# Editing a nanobody against a Methylobacterium DUF3572 protein

The target was a DUF3572 family protein from an unclassified Methylobacterium.

Target sequence: MNRKSLQDDGSTRATAADHNLAVDVLGWMVADEDRLFPFLNATGLSPEDVRASLSDPAFLVGVLDHVMGDEPVLLACAQGLDIKPERIAAAWRRLSPQQSDEF

Starting nanobody, numbered sequentially along the chain: QVQLVETGGGLVQPGGSLKLSCAASGSISSLVAMGWYRQAPGKQRELVATMLRGTPLISEDSVKGRFTISRDNAKNTVYLQMNSLKPEDTAVYYCNAVDGIFSAPDYWGQGTQVTVSS

Computed backbone of the complex, before any changes:
């Protein structure tokens, strides 16, 4: 792949826009039962659990992990939200503090 | 701060309808969800429906097809249209909102009683 670094807003820190994007990805996923039920089944979550978890950054990272782990799903989500897949990937990286053992 | 005010509760016969309203005021631009929970006597509070930025999520199979959530952005108000009401829908209905800021507590209304007489 020719992508070795992402063009972003010059920040490695998650922004409010990244959080809103993660919630929009969740919204895209819950809008169609064919997308919602595989996610709920894979995670063991109920819709109530989904709603209760919106303030939890780990949950939103998990939503993005689900989409990032399946390229057809990622591309469909990006198209449904009318954004580039790279925008989802950038939000995923900034919300995922994977540069340290703890964070 | 966000203040939530519920209206529309009351006493209704089985098979009847009610429309609940929840108006939000204050610092509302960062809210990412608004919706409804209910708590029946002796039971835990449970999610009924929520609007995730603009997408409805209906939580319970027992209300699917009978309850509809909608939003009027100009009034910063969400509505719960409840049709074909049953005695088991009797509960206090609470409006709830979530700020998009991590670790911020949810906002709650005071609740409005819905009673479906059997």
């Amino acid at each position: 792949m020719n992508r070795k670094s992402l063009q972003d807003d010059g920040s490695t820190r998650a922004t409010a826009a990244d959080h809103n994007l993660a919630v929009d990805v969740l919204g895209w996923m819950v809008a169609d039962e064919d997308r919602l039920f595989p996610f709920l089944n894979a995670t063991g979550l109920s819709p109530e659990d989904v709603r209760a978890s919106l303030s939890d950054p780990a949950f939103l990272v998990g939503v993005l992990d689900h989409v990032m782990g399946d390229e057809p799903v990622l591309l469909a989500c990006a198209q449904g939200l009318d954004i580039k897949p790279e925008r989802i990937a950038a939000a995923w990286r900034r919300l995922s503090p994977q540069q340290s053992d703890e964070f | 701060q966000v203040q939530l005010v519920e209206t529309g509760g009351g006493l209704v016969q089985p098979g009847g309808s009610l429309k609940l309203s929840c108006a939000a005021s204050g610092s509302i631009s960062s809210l990412v969800a608004m919706g409804w929970y209910r708590q029946a006597p002796g039971k835990q509070r449970e999610l009924v429906a929520t609007m995730l930025r603009g997408t409805p999520l209906i939580s319970e199979d027992s209300v699917k097809g009978r309850f509809t959530i909608s939003r009027d952005n100009a009034k910063n108000t969400v509505y719960l249209q409840m049709n074909s009401l049953k005695p088991e829908d009797t509960a206090v209905y609470y409006c709830n909102a979530v700020d998009g800021i991590f670790s911020a507590p949810d906002y709650w209304g005071q609740g409005t009683q819905v009673t479906v007489s059997s």

All structures and binding effects here were predicted by a model, so experiments might show something different.

## 1. Threonine 50 to arginine

Swapping threonine 50 to arginine in CDR2 made the nanobody a far weaker binder in the prediction. Thr50 had rested against target Arg51, whereas the variant could not be placed reliably on the target. A long, positive side chain beside another arginine plausibly brought both crowding and repulsion. The starting design remained the incumbent, the best design so far.

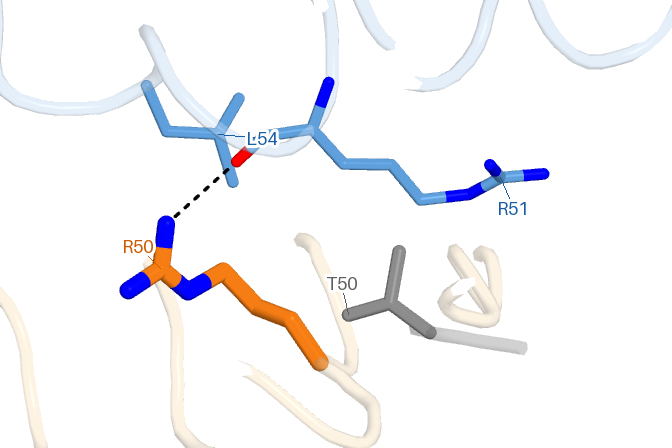
Threonine 50 to arginine near target Arg51 and Leu54, with the old side chain gray, the new one orange and target residues blue. In every panel, a dashed line is a polar contact in that particular model; the discussion ignores those that don't recur across predictions.

## 2. Phenylalanine 102 to leucine

The predicted outcome of editing phenylalanine 102 to leucine in CDR3 was essentially no change in binding. The ring had touched target His19, Pro57 and Leu95, and leucine kept His19 and Pro57. A smaller hydrophobic side chain apparently sufficed, but the edit was not kept.

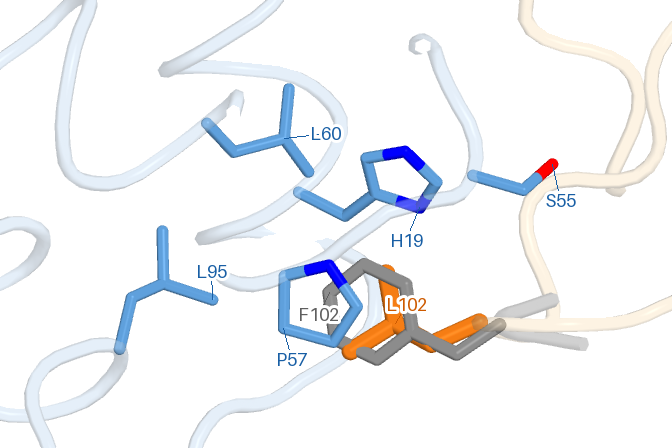
Phenylalanine 102 to leucine, with target His19, Pro57 and Leu95.

## 3. Serine 59 to threonine

For the serine 59 to threonine variant, modelled binding stayed about the same. This CDR2 serine had only grazed target Pro47, and threonine, with its extra methyl group, settled against it. The closer contact brought no evident benefit, so Ser59 stayed.

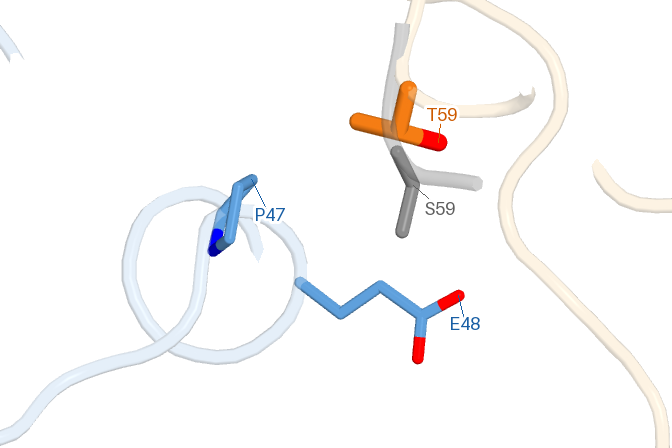
Serine 59 to threonine, with target Pro47 and Glu48.

## 4. Alanine 33 to proline

Changing alanine 33 to proline in CDR1 produced a much weaker predicted binder. Alanine had lightly brushed target Arg51 and Leu54, and the variant had no trustworthy binding arrangement. Proline restricts the backbone and removes its amide hydrogen, which may have distorted this part of the nanobody. The edit was dropped.

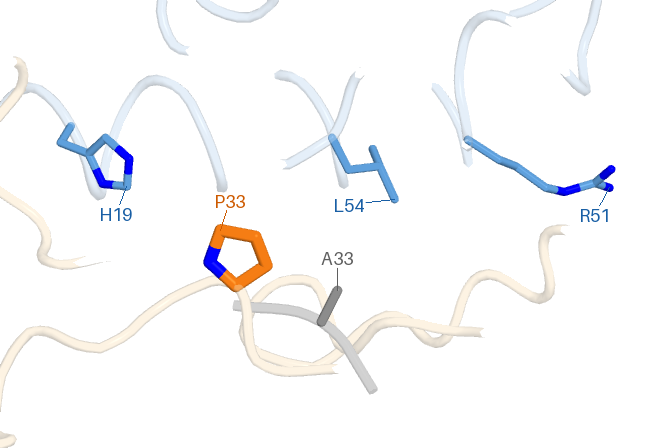
Alanine 33 to proline, with target His19, Arg51 and Leu54.

## 5. Valine 98 to leucine

The computed effect of valine 98 to leucine in CDR3 was an improvement in binding. Valine had leaned on target Arg51, while leucine reached both Arg51 and Leu54. Binder Ala33 also closed up against target Arg51. The longer side chain probably covered this nonpolar patch more fully, and the variant became the incumbent.

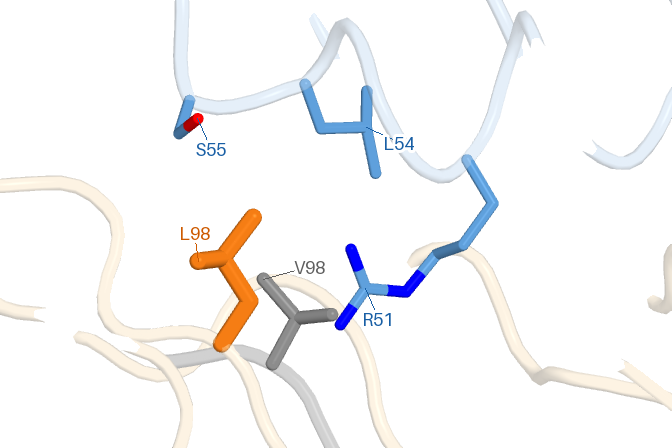
Valine 98 to leucine, with target Arg51, Leu54 and Ser55.

## 6. Threonine 55 to lysine

With the edit of threonine 55 to lysine in CDR2, the nanobody ended up a weaker predicted binder. Both side chains lay against target Gly27 and Ala31, so the contacts alone did not explain the loss. A long, charged residue may have been ill suited to the shallow helix surface that these small residues formed. The incumbent was retained.

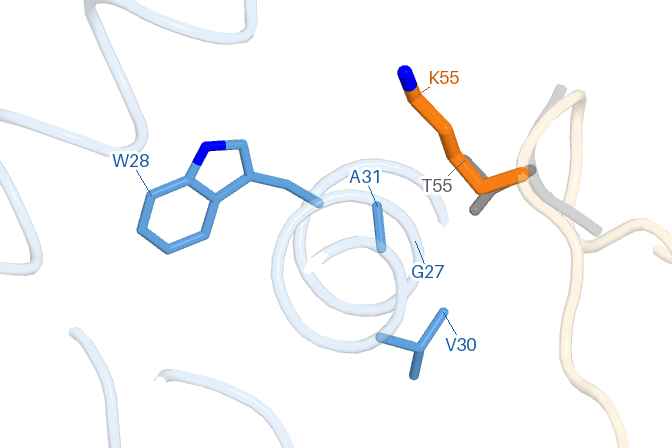
Threonine 55 to lysine, with target Gly27, Trp28, Val30 and Ala31.

## 7. Leucine 57 to isoleucine

The result of leucine 57 to isoleucine in CDR2 was a large loss in modelled binding. Leucine had touched target Pro47 and Val50, but isoleucine met Val30 instead. Binder Leu52 gained contact with target Val23 and Leu54, while binder Lys64 lost its salt bridge to target Glu33. Branching closer to the backbone seemed to shift the fit despite the similar hydrophobicity, and Leu57 stayed.

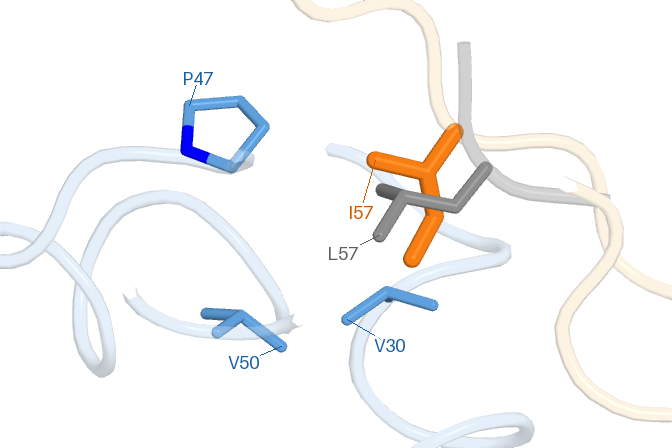
Leucine 57 to isoleucine, with target Val30, Pro47 and Val50.

## 8. Leucine 57 to lysine

For the leucine 57 to lysine variant, predicted binding deteriorated sharply. Leucine had sat against target Pro47 and Val50, whereas lysine left the placement of the nanobody uncertain. Those nonpolar neighbours probably offered a charged group nothing to replace its surrounding water. The edit was rejected.

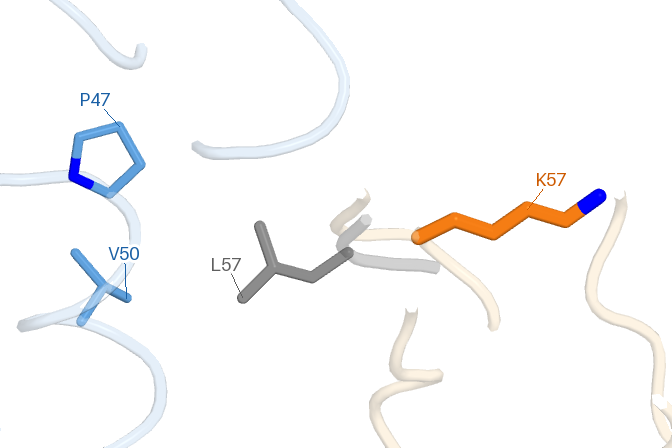
Leucine 57 to lysine, with target Pro47 and Val50.

## 9. Threonine 55 to serine

Swapping threonine 55 to serine gave a stronger binder in the model. Serine kept the contacts with target Gly27 and Ala31, added Val30, and formed a hydrogen bond to the Gly27 backbone. Losing the methyl group may have let the hydroxyl approach the helix more closely.

Elsewhere, binder Leu52 gained contact with target Leu54. Binder Arg53 gained a hydrogen bond to target Asn20 but no longer pressed against Asp24, and binder Gly100 lost its backbone hydrogen bond to target His19. The variant, carrying Ser55 and Leu98, became the incumbent.

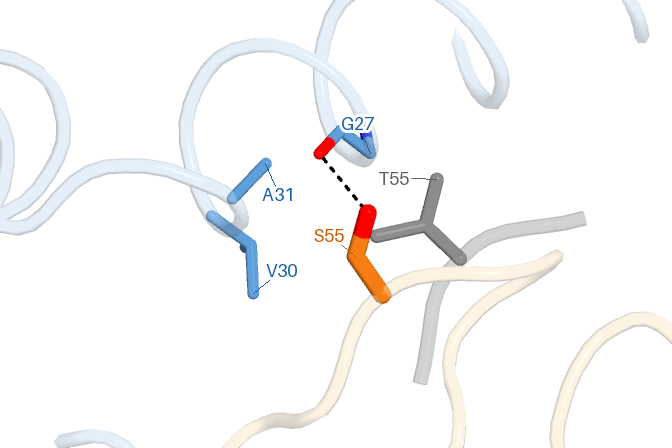
Threonine 55 to serine, with target Gly27, Val30 and Ala31.

## 10. Leucine 52 to aspartate

The outcome of leucine 52 to aspartate in CDR2 was a severe loss of predicted binding. Leucine had nestled against target Leu26 and Leu54, and no dependable complex emerged with aspartate. Burying a short, negative side chain among leucines was probably too costly, and the incumbent stood.

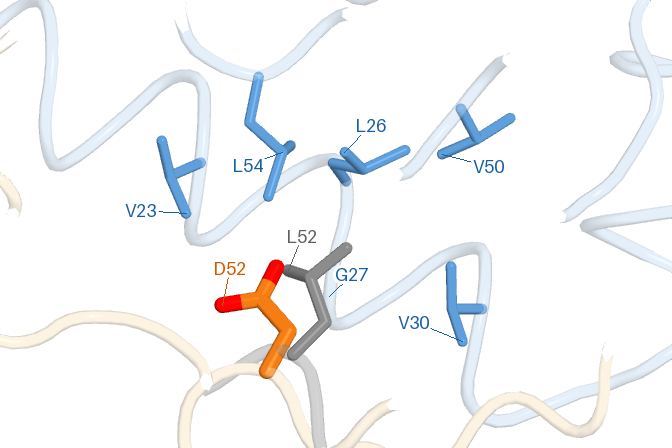
Leucine 52 to aspartate, laid onto the earlier design's pose, with target Val23, Leu26 and Leu54.

## 11. Leucine 52 to glutamine

For the leucine 52 to glutamine variant, computed binding fell steeply. In place of leucine's fit against target Leu26 and Leu54, the model found no convincing arrangement. Because glutamine is neutral, this suggested that the site disfavored polarity even without a charge. The edit was discarded.

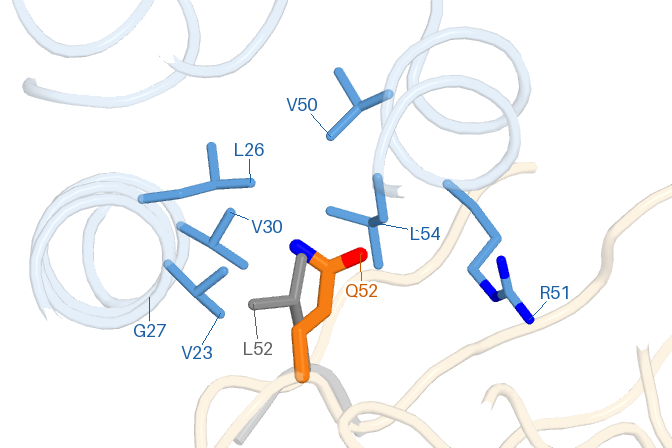
Leucine 52 to glutamine, laid onto the earlier design's pose, with target Leu26, Val50 and Leu54.

## 12. Leucine 52 to isoleucine

Changing leucine 52 to isoleucine made the nanobody a stronger predicted binder. Isoleucine touched the same target residues, Leu26 and Leu54, so the contacts did not account for the gain. It preserved the hydrophobic character that aspartate and glutamine lacked, and its shape may have fitted more snugly. Ile52 joined Ser55 and Leu98 in the new incumbent.

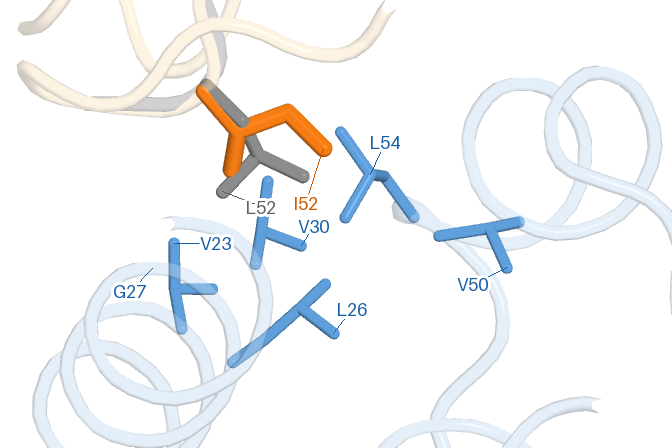
Leucine 52 to isoleucine, with target Val23, Leu26, Val50 and Leu54.

## 13. Alanine 104 to threonine

The modelled effect of alanine 104 to threonine in CDR3 on target engagement was negligible. Both residues merely skimmed target Ser55, so the added atoms probably had little to interact with. Ala104 was retained.

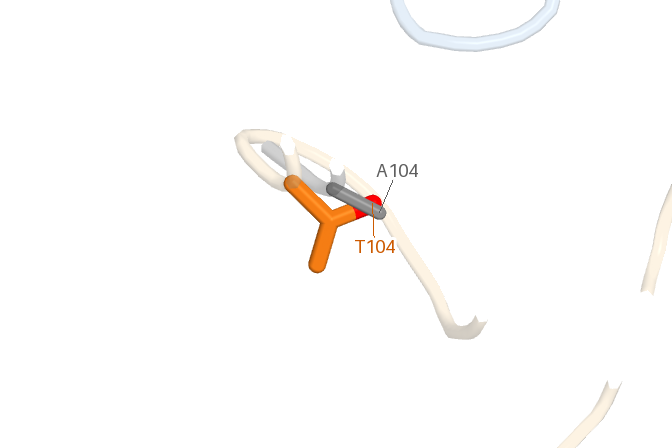
Alanine 104 to threonine, with no target residue close enough to be drawn.

## 14. Aspartate 106 to glutamate

For the aspartate 106 to glutamate variant, predicted binding persisted almost unchanged. Either acid at this CDR3 position formed a salt bridge with target Arg51. The pairing apparently tolerated the extra length without profiting from it, and Asp106 stayed.

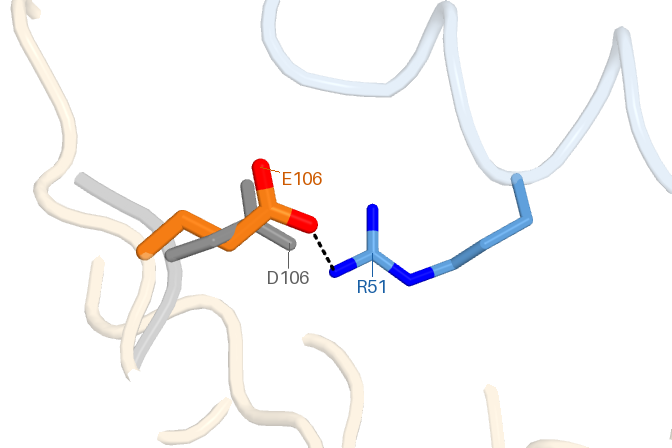
Aspartate 106 to glutamate, with target Arg51.

## 15. Phenylalanine 102 to aspartate

After the swap of phenylalanine 102 to aspartate, the nanobody was predicted to bind much like the incumbent. The ring had by now been lying against target Ala16 and His19, whereas aspartate only brushed target Ser55 and Pro57. Binder Val32 gained contact with target Leu54, and binder Ser103 formed a backbone-to-backbone hydrogen bond with target Ser55. These gains may have offset the missing ring, or the ring may have contributed little. The edit was not adopted.

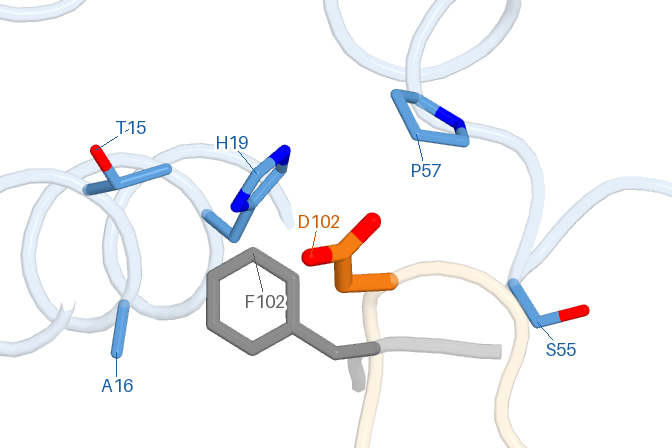
Phenylalanine 102 to aspartate, with target Ala16, His19, Ser55 and Pro57.

## 16. Leucine 98 to methionine

The outcome of leucine 98 to methionine was no appreciable change in computed binding. Methionine kept leucine's contact with target Leu54 and extended to target Ser55. Binder Val32 also met target Leu54, and the backbones of binder Ser103 and target Ser55 formed a hydrogen bond. Either hydrophobic side chain seemed long enough for the site, so Leu98 remained.

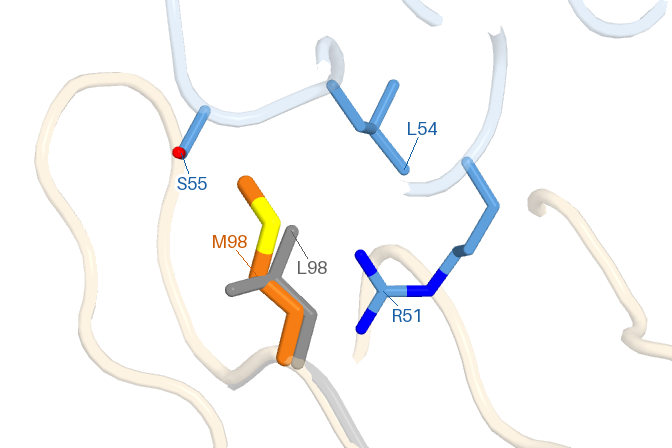
Leucine 98 to methionine, with target Arg51, Leu54 and Ser55.

## 17. Leucine 57 to glutamate

For the leucine 57 to glutamate variant, binding was predicted to deteriorate greatly. Leucine had contacted target Val30, Pro47 and Val50, and glutamate kept only Pro47 and Val50. Binder Ser55 also lost touch with target Val30, although binder Ser103 gained a backbone hydrogen bond with target Ser55. As with lysine, a charge on this nonpolar patch was a likely cause, and the incumbent held.

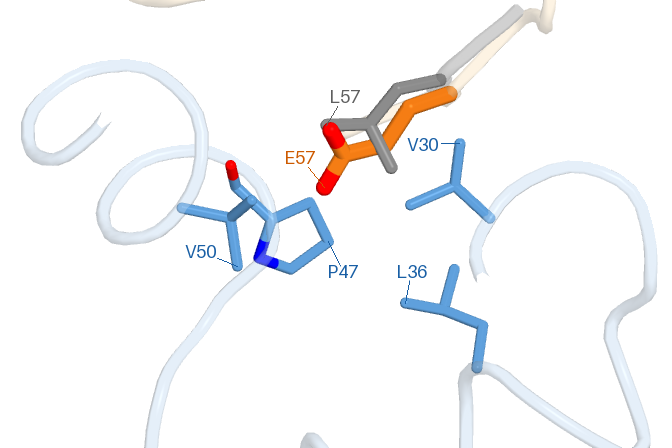
Leucine 57 to glutamate, with target Val30, Leu36, Pro47 and Val50.

## 18. Threonine 50 to tyrosine

Swapping threonine 50 to tyrosine left a far weaker predicted binder. Tyrosine kept threonine's contact with target Arg51 and added hydrogen bonds to the backbones of target Pro47 and Arg51. However, binder Ala33 lost contact with target Arg51, and the salt bridge from binder Lys64 to target Glu33 disappeared. As with arginine, bulk at this position may have disturbed the surrounding fit. Thr50 stayed.

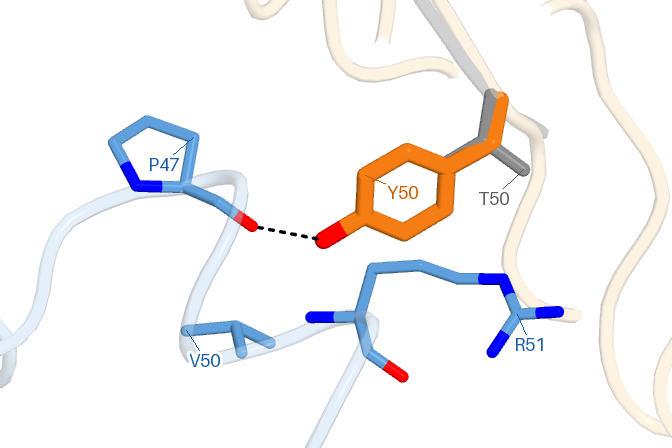
Threonine 50 to tyrosine, with target Pro47, Val50 and Arg51.

## The final design and what this target wants

The best design carried three edits: valine 98 to leucine, threonine 55 to serine and leucine 52 to isoleucine. It was predicted to bind far better than the starting nanobody, and its interface was modelled with confidence.

Final sequence: QVQLVETGGGLVQPGGSLKLSCAASGSISSLVAMGWYRQAPGKQRELVATMIRGSPLISEDSVKGRFTISRDNAKNTVYLQMNSLKPEDTAVYYCNALDGIFSAPDYWGQGTQVTVSS

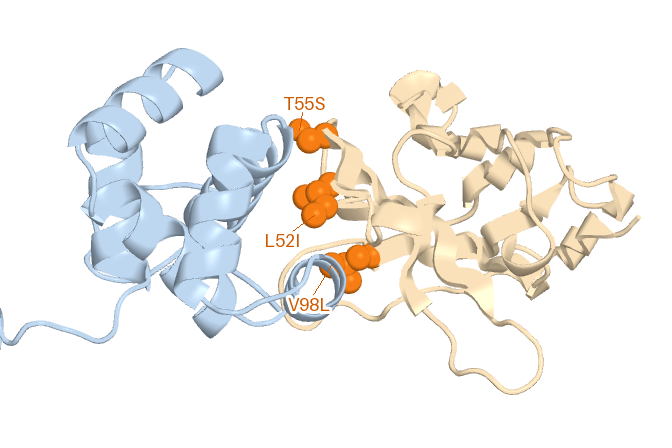
The whole final complex, with the target pale blue, the binder pale orange and the side chains that differ from the start as orange spheres.

The predictions favored well-fitted hydrophobic side chains against the target's helices. At binder position 52, isoleucine did best against target Leu26 and Leu54. At position 57, leucine did best against target Val30, Pro47 and Val50, so the two isomers had to be judged site by site. Position 98 favored leucine or methionine, long enough to reach target Leu54, and position 55 favored a small serine that could hydrogen bond to the target backbone at Gly27.

Polar contacts surrounded this core. Target Arg51 lay against binder Ala33, Leu47 and Thr50, formed a hydrogen bond with binder Asn96, and paired with either acid at position 106. Binder Arg53 engaged target Asn20 and Asp24, and binder Lys64 paired with target Glu33, although neither was tested by an edit of its own.

The predictions argued against polar side chains at binder position 52, charges or isoleucine at 57, lysine at 55, bulky residues at 50 and proline at 33. Positions 59, 102 and 104 tolerated the edits tried without benefiting. Overall, they favored modest adjustments of size and shape in the core, while extra contacts alone did not ensure better predicted binding.